The target is the acyl carrier protein AsbD, and the sequence shown may be one domain of it: MRREALKNAVLKIMTEKMELKNVTHLEETMRLNQDLYIDSVMMLQLIVYIEMDVKLCVPEDEVDPKAFLTVGSLLDFMEELQPLQDVNVNN

The starting binder is a nanobody, numbered here straight along its chain: QVQLQESGGGSVQAGGSLTLSCAASGYTDGIIIEGWFRQAPGKENEGVAAILVSIGLTTYADSVKGRFTISRDNAKDTVYLRMNSLKPEDTAIYYCASIVFDPPTGTQTTYWGQGTQVTVSS

This is the structural model for those sequences.
Amino acid sequence: MRREALKNAVLKIMTEKMELKNVTHLEETMRLNQDLYIDSVMMLQLIVYIEMDVKLCVPEDEVDPKAFLTVGSLLDFMEELQPLQDVNVNN
Amino acid sequence: QVQLQESGGGSVQAGGSLTLSCAASGYTDGIIIEGWFRQAPGKENEGVAAILVSIGLTTYADSVKGRFTISRDNAKDTVYLRMNSLKPEDTAIYYCASIVFDPPTGTQTTYWGQGTQVTVSS
């Protein structure tokens, strides 16, 4: 998935699923906590939505906490993920 | 149906330690986040620490990093918050929460504990 498409998917999750009404665009330098007010629980909610909506596999024990510093570090992390195997789940 | 029981709150001098516990029951299948929130007088509810149960991923508020540790005993369905180097600004009611996601429907449900008071005197 291209990086711009990943960024747009993250924006959609933030606005539609997490109801962050003040977020209209994402810059890669934005800090998730200090600039977007994403707290510790919301960071994990974001990860769950990345799996459910973006269909990316988040591996056990391979998540660097620094992935949650900025939008850019989150996108770097997402680019390393494998797609979830979708064996006709959406029939 | 999900029930959360908190324990371990109390009063401590600044620099002291406390460990909070939250025992969960009634889980069904789903993706589960367990976490701790706190609310100090006159302040908004703040997420403090959380764990994504399936993979053990933990997150912390910047204000508690290096001082607080979340952990889980999967056999007991119990999450712990070990709080070290406590400061007066950590004084709050601490709530255990469980967020259960149902992937087929995309829905989530949040369950809350009753809250436990932590008071840190200077």

Every structure and every binding outcome below is computed, with a model's score of the interface standing in for any measurement.

## Step 1: I55R/L57F, in CDR2

The I55R/L57F variant is a better binder than the baseline, meaning the best design so far (here, the starting nanobody). Agree or disagree?

Agree; it is predicted to bind better, and both replacements carry forward. In the starting design, I55 rests against the target's E60, while L57 touches L44, V63 and F68. The new R55 forms a salt bridge with the target's E51, and its side chain hydrogen-bonds to the backbone of V58 and P59. F57 now covers I47, V58, E60, D61, E62 and V63. A likely reason is that arginine can pair with an acid and isoleucine cannot, but the two replacements came together, so neither earns the credit alone.

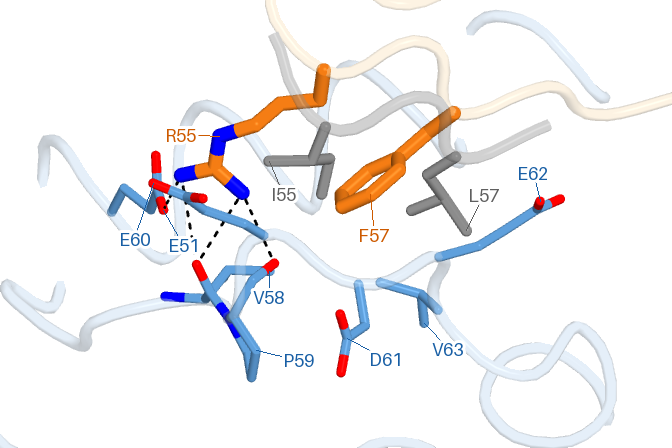
I55R and L57F in close-up, with the old side chains gray, the new ones orange and the target's E51, V58, P59, E60, D61, E62 and V63 blue. Throughout, dashed lines are the polar contacts of just the one model drawn; the text counts only contacts that most of the models share.

## Step 2: Q108R, in CDR3

Does Q108R reduce the binder's affinity for the target?

Yes, predicted affinity falls by a large margin, so Q108 stays. In the baseline, Q108 hydrogen-bonds to the target's Q45 and Y49. With R108 the model settles on no reliable placement, so there are no new contacts to compare. Perhaps a longer, positively charged side chain is a poor substitute for a neutral one here.

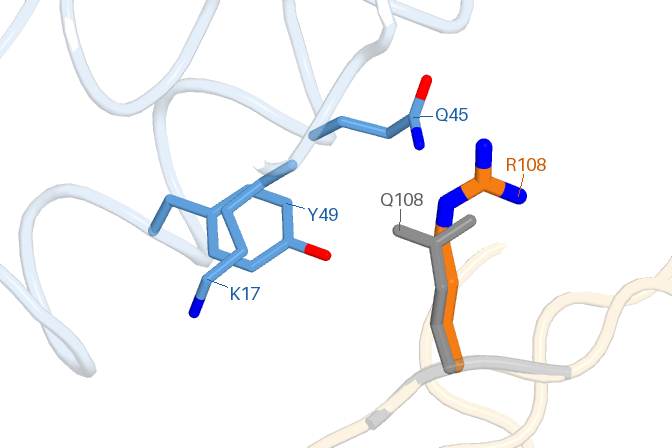
Q108R, with the variant laid onto the earlier design's pose, near the target's K17, Q45 and Y49.

## Step 3: T110R, in CDR3

Would the T110R variant be preferred over the baseline for engaging the target?

No, the baseline is predicted to bind far better, and T110 is kept. T110 has no lasting contact with the target, whereas R110 makes a salt bridge with the target's D39. Meanwhile, other binder residues lose their hold: I31 leaves V48, and both I99 and F101 leave Q45. The new charge pair probably doesn't repay those lost contacts.

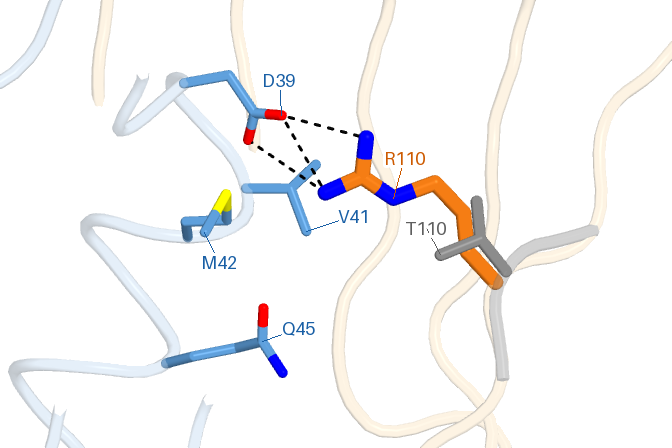
T110R, with the old binder laid onto the new pose, near the target's D39, V41, M42 and Q45.

## Step 4: I99V/P103N, in CDR3

Does the I99V/P103N variant show enhanced affinity over the baseline?

Yes, enhanced, by the model's prediction, and both replacements join the baseline. At first sight the contacts shrink. I99 sits against the target's Q45, while V99 only grazes V41 and Q45. P103 rests on M52, and N103 meets it just lightly. I33 also loses V48. Elsewhere the binder gains: F37 reaches D39, A50 reaches S40 and T59 reaches M43. These changes don't clearly explain the improvement, nor do they show which replacement matters.

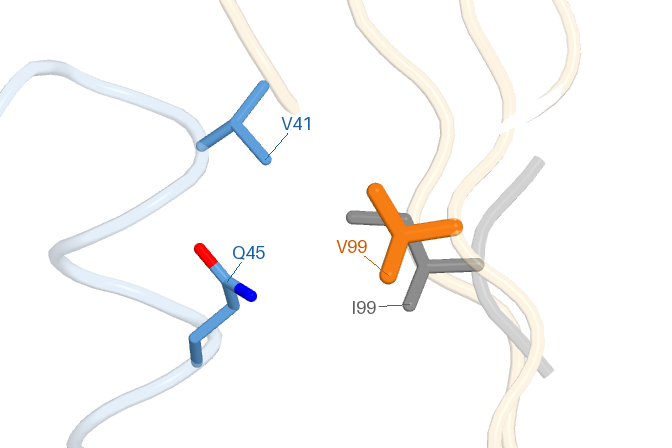
I99V in close-up, with the target's V41 and Q45.

## Step 5: L52P/F101I, in CDR2 and CDR3

The L52P/F101I variant is a better binder than the baseline. Agree or disagree?

Disagree; it is predicted to bind worse, so L52 and F101 remain. L52 touches the target's L44 and V48, but P52 keeps only L44. F101 lies against Q45, V48 and Y49, and I101 gives up Q45. Around them, contacts are traded: R55 gains E60 but loses its hydrogen bond to the backbone of P59, and F57 gains L44 but loses V58 and E60. Both new side chains are smaller, which may leave the target's surface less well covered. The pair can't be untangled.

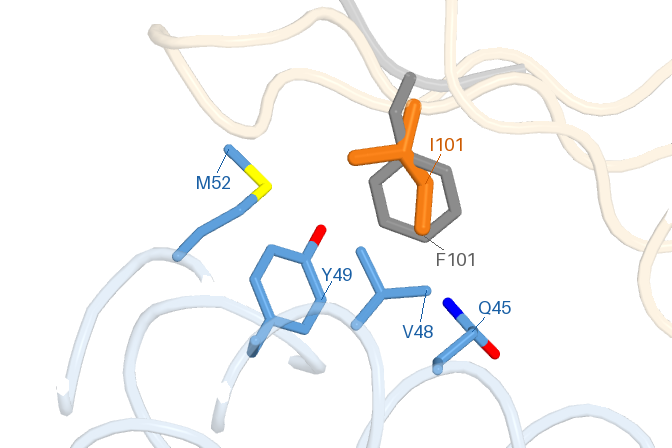
F101I in close-up, with the target's Q45, V48, Y49 and M52.

## Step 6: I31H, in CDR1

Does I31H reduce the binder's affinity for the target?

Yes, affinity is predicted to decrease, and I31 stays in place. I31 rests on the target's V48. H31 keeps that contact and adds M52, while F57 loses D61. Touching more residues doesn't help here, perhaps because histidine is more polar than isoleucine and suits these hydrophobic neighbors less.

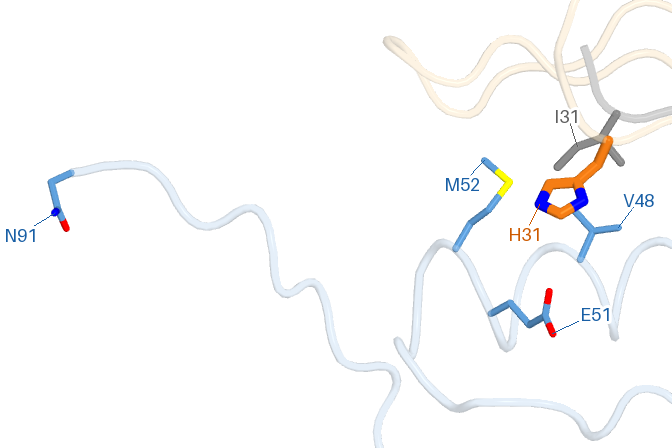
I31H in close-up, with the target's V48, E51, M52 and N91.

## Step 7: V99M/F101W, in CDR3

Would the V99M/F101W variant be preferred over the baseline for engaging the target?

No, the baseline is predicted to be far the better binder, and it is unchanged. M99 makes firmer contact with the target's V41 and Q45 than V99 does. W101 holds V48 and Y49 and adds M52, but drops Q45. I32 and I33 gain V48, and the backbone of G106 gains a hydrogen bond to K17. Against that, I31 loses V48, F37 loses D39 and A50 loses S40. Both new side chains are bulkier, so crowding is a plausible cause, though the pair hides which one is to blame.

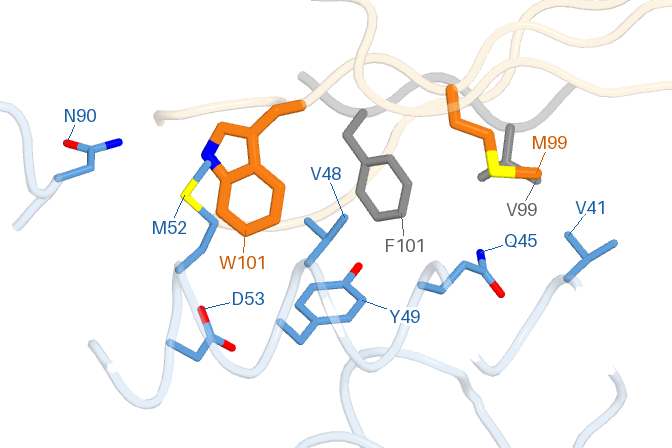
V99M and F101W in close-up, with the target's V41, Q45, V48, Y49, M52, D53 and N90.

## Step 8: I33V/F57L, in CDR1 and CDR2

Does the I33V/F57L variant show enhanced affinity over the baseline?

No, it is predicted to be much diminished, so I33 and F57 are retained. I33 touches the target's L44 and Q45, and V33 keeps only L44. F57 spans I47, V58, E60, D61, E62 and V63, whereas L57 reaches just L44 and V63. R55 does gain contact with E60. Two smaller side chains probably cover too little of the target, but the loss can't be divided between them.

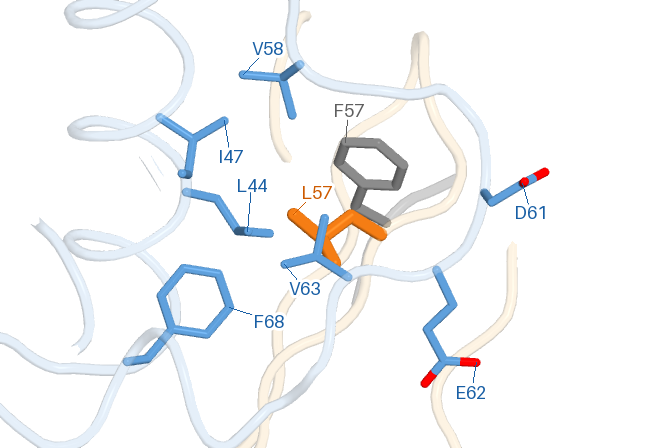
F57L in close-up, with the target's L44, I47, V58, D61, E62, V63 and F68.

## Step 9: Q108D, in CDR3

The Q108D variant is a better binder than the baseline. Agree or disagree?

Agree; better binding is predicted, and D108 becomes part of the baseline. Like Q108, D108 hydrogen-bonds to the target's Q45 and Y49, and its backbone adds another hydrogen bond to Y49. The backbone of G106 switches its own hydrogen bond from Y49 to K17, and R55 gains contact with E60. With the target's positively charged K17 in this region, charge offers a tentative reason: an acid may suit it better than neutral glutamine, and arginine worst of all.

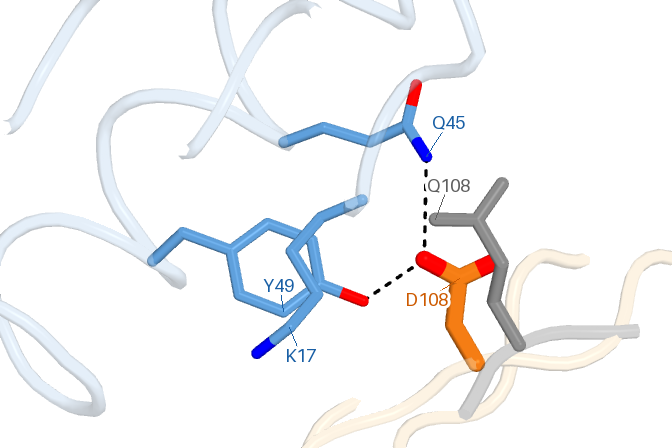
Q108D in close-up, with the target's K17, Q45 and Y49.

## Step 10: A50L/F57A, in CDR2

Does A50L/F57A reduce the binder's affinity for the target?

Yes, a large drop in affinity is predicted, and A50 and F57 stay. A50 sits against the target's S40 and V41, and F57 covers I47, E60, D61, E62 and V63. The model finds no dependable placement for the variant, so its contacts can't be read. Alanine is much too small to cover what phenylalanine covers, which may account for part of the loss. The share due to L50 is unknown.

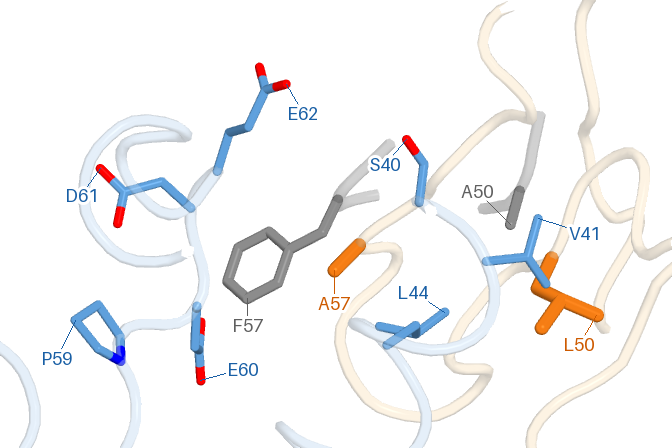
A50L and F57A in close-up, with the target's S40, V41, L44, P59, E60, D61 and E62.

## Step 11: G106T, in CDR3

Would the G106T variant be preferred over the baseline for engaging the target?

No; the prediction puts the two about level, and G106 is kept. The backbone of G106 hydrogen-bonds to the target's K17. T106 preserves that bond, adds a side-chain hydrogen bond to K17 and touches M52. The backbone of G47 also gains a hydrogen bond to S40. Why these additions bring no predicted benefit isn't clear from the contacts.

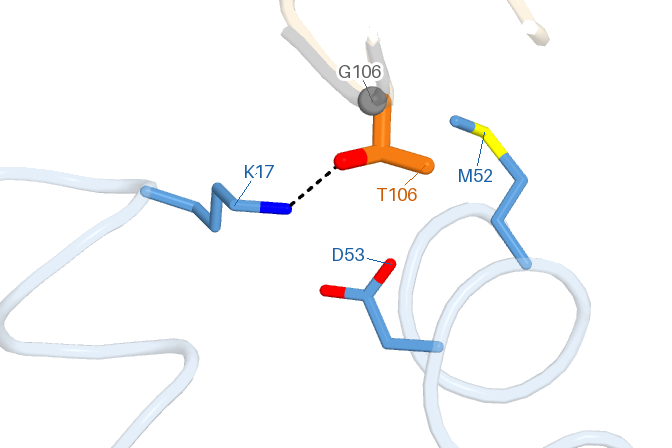
G106T in close-up, with the target's K17, M52 and D53.

## Step 12: F101K, in CDR3

Does the F101K variant show enhanced affinity over the baseline?

No, predicted affinity is severely diminished, and F101 remains. F101 lies against the target's Q45, V48, Y49 and M52. With K101 the model offers no trustworthy pose to examine. A charged side chain is probably a bad match for a spot lined largely by hydrophobic and aromatic residues.

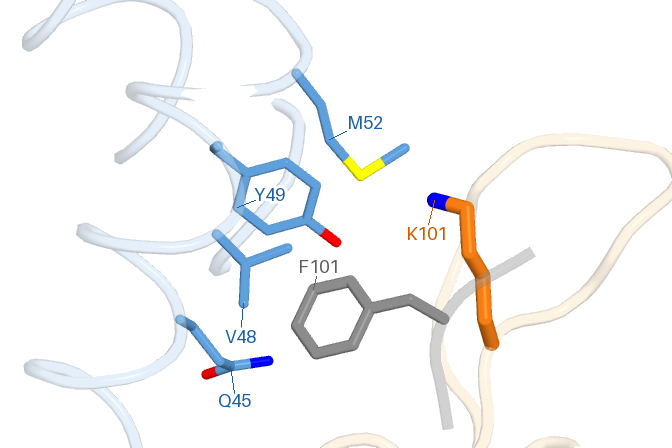
F101K in close-up, with the target's Q45, V48, Y49 and M52.

## Step 13: G106I, in CDR3

The G106I variant is a better binder than the baseline. Agree or disagree?

Disagree; it is predicted to be about equal, so G106 stays. I106 keeps the backbone hydrogen bond to the target's K17 and adds contacts with Y49, M52 and D53. I31 also reaches M52, and the backbone of G47 bonds to S40. As with T106, extra contact brings no predicted gain, and the contacts don't say why.

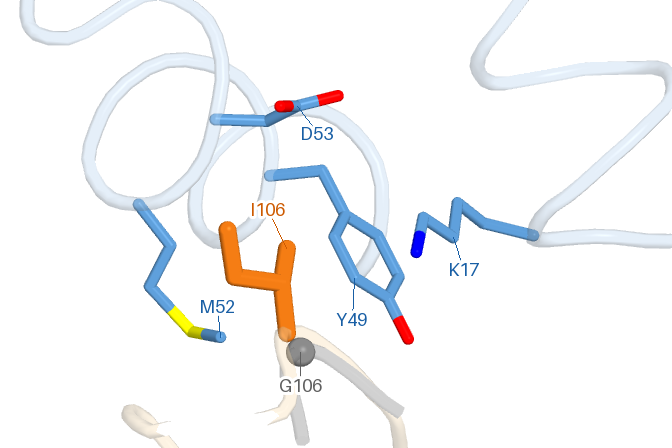
G106I in close-up, with the target's K17, Y49, M52 and D53.

## Step 14: D102T/T110R, in CDR3

Does D102T/T110R reduce the binder's affinity for the target?

Yes, affinity is predicted to decrease, and neither replacement is kept. D102 brushes the target's M52, and T102 has no stable contact. R110 hydrogen-bonds to Q45 this time, where T110 touches nothing steadily, and V99 settles more firmly on Q45. These contacts don't explain the loss. T110R also did badly alone in step 3, on an earlier baseline, but D102T may contribute too.

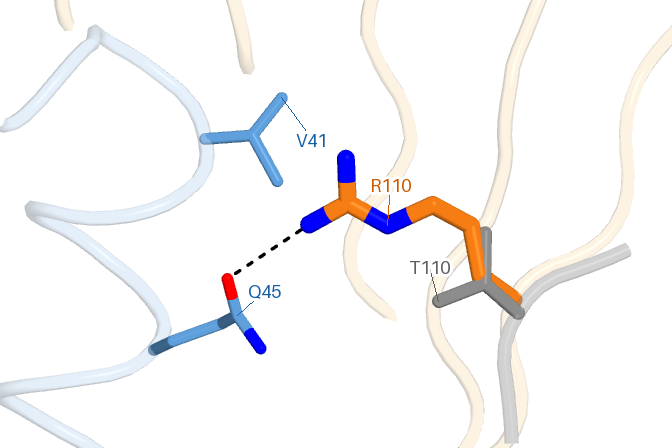
T110R in close-up, with the target's V41 and Q45.

## Step 15: T109I, in CDR3

Would the T109I variant be preferred over the baseline for engaging the target?

No; neither is predicted to bind better, and T109 is left alone. Neither T109 nor I109 makes lasting contact with the target, which fits the flat result. Small shifts occur elsewhere: V99 gains Q45, R55 loses E60 and F57 loses I47.

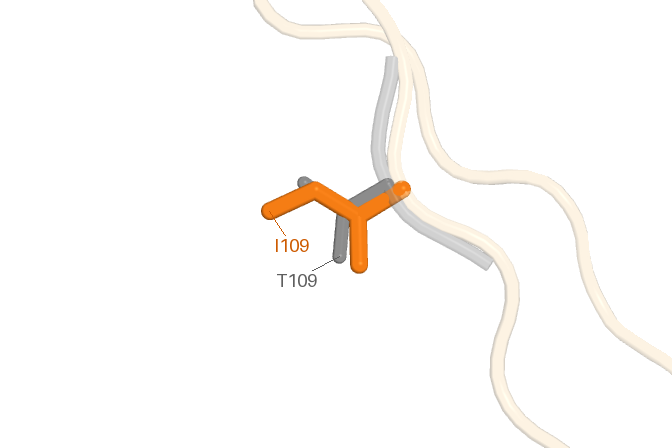
T109I in close-up, with no target residue close enough to be drawn.

## Step 16: D102V/G106T, in CDR3

Does the D102V/G106T variant show enhanced affinity over the baseline?

No, diminished, according to the prediction, so D102 and G106 stay. V102 loses D102's light touch on the target's M52. T106 contacts M52 and hydrogen-bonds to K17 through its side chain, but the backbone bond to K17 disappears. D108 loses its backbone bond to Y49, and R55 loses E60, while V99 gains Q45. Since G106T alone came out level in step 11, suspicion leans toward D102V, though the combination itself may matter.

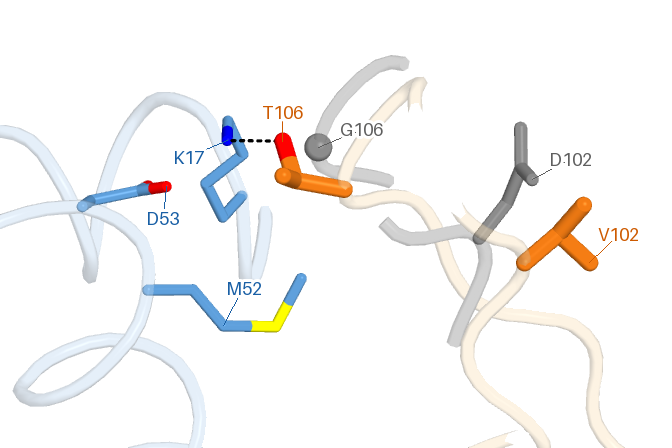
D102V and G106T in close-up, with the target's K17, M52 and D53.

## Step 17: F101Y, in CDR3

The F101Y variant is a better binder than the baseline. Agree or disagree?

Disagree; it is predicted to bind far worse, and F101 stays. Y101 keeps the target's Y49 and M52 but loses Q45 and V48. I31 and L52 also let go of V48, and D108 loses its backbone bond to Y49, while I33 gains V41. Tyrosine is phenylalanine plus a polar hydroxyl, which may be unwelcome beside hydrophobic V48.

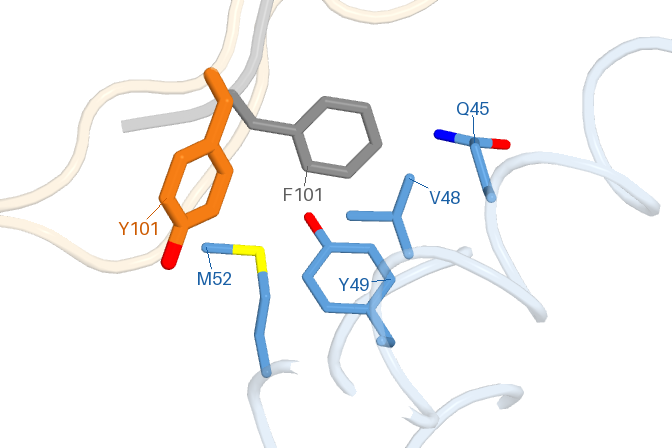
F101Y in close-up, with the target's Q45, V48, Y49 and M52.

## Step 18: V99A, in CDR3

Does V99A reduce the binder's affinity for the target?

Yes, a large decrease is predicted, and V99 is kept. V99 lightly touches the target's V41 and Q45, and A99 reaches neither. Nearby, the backbone of A49 loses its hydrogen bond to S40, A50 loses S40 and L52 loses V48, though I33 gains V48. Alanine is probably too small to support this part of the interface.

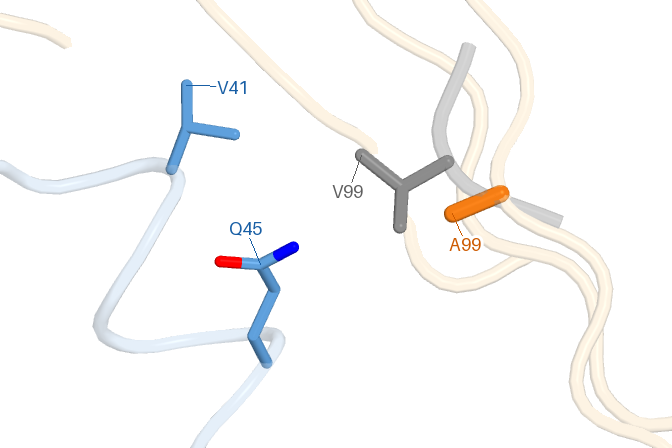
V99A in close-up, with the target's V41 and Q45.

## What this target wants from a binder

The best design overall is the one from step 9, carrying I55R, L57F, I99V, P103N and Q108D, and it is predicted to bind far better than the start: QVQLQESGGGSVQAGGSLTLSCAASGYTDGIIIEGWFRQAPGKENEGVAAILVSRGFTTYADSVKGRFTISRDNAKDTVYLRMNSLKPEDTAIYYCASVVFDNPTGTDTTYWGQGTQVTVSS

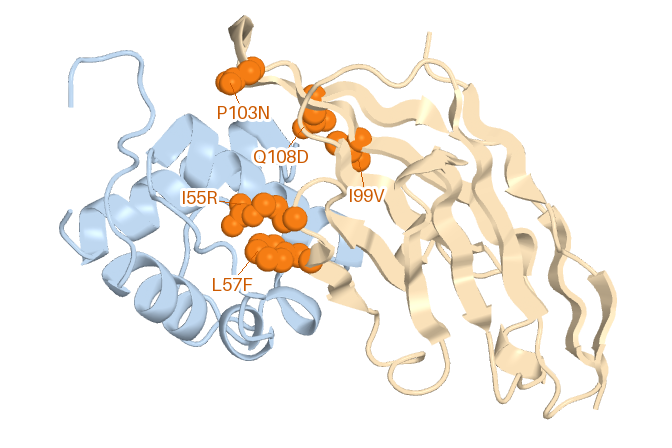
The whole complex, with the target pale blue, the binder pale orange and the side chains that differ from the start shown as orange spheres.

The predictions favor a hydrophobic center flanked by well-placed charge. At 101, phenylalanine is the one to keep: tyrosine and lysine each fail alone, and isoleucine and tryptophan fail in pairs. Isoleucine suits 31 better than histidine does. I33 and L52 also line the hydrophobic helix surface around the target's L44 and V48, though their replacements were tried only in pairs.

In CDR2, the favored pair is arginine at 55, facing the acids E51 and E60, with a broad aromatic at 57 lying along the loop from E60 to V63. Their separate shares are unknown, but both variants that shrink F57 do badly, each with a second replacement.

At 108, a side chain that hydrogen-bonds to Q45 and Y49 is wanted, with aspartate predicted better than glutamine and arginine much worse. At 99, valine looks like the right size: alanine is too small, and methionine fails alongside F101W.

Position 106 tolerates glycine, threonine or isoleucine, and T109 can change without predicted effect. What to avoid is arginine at 110, charge or added polarity at 101, and, more tentatively, losing the aspartate at 102. Above all, a new contact is worth little if it loosens the hydrophobic center.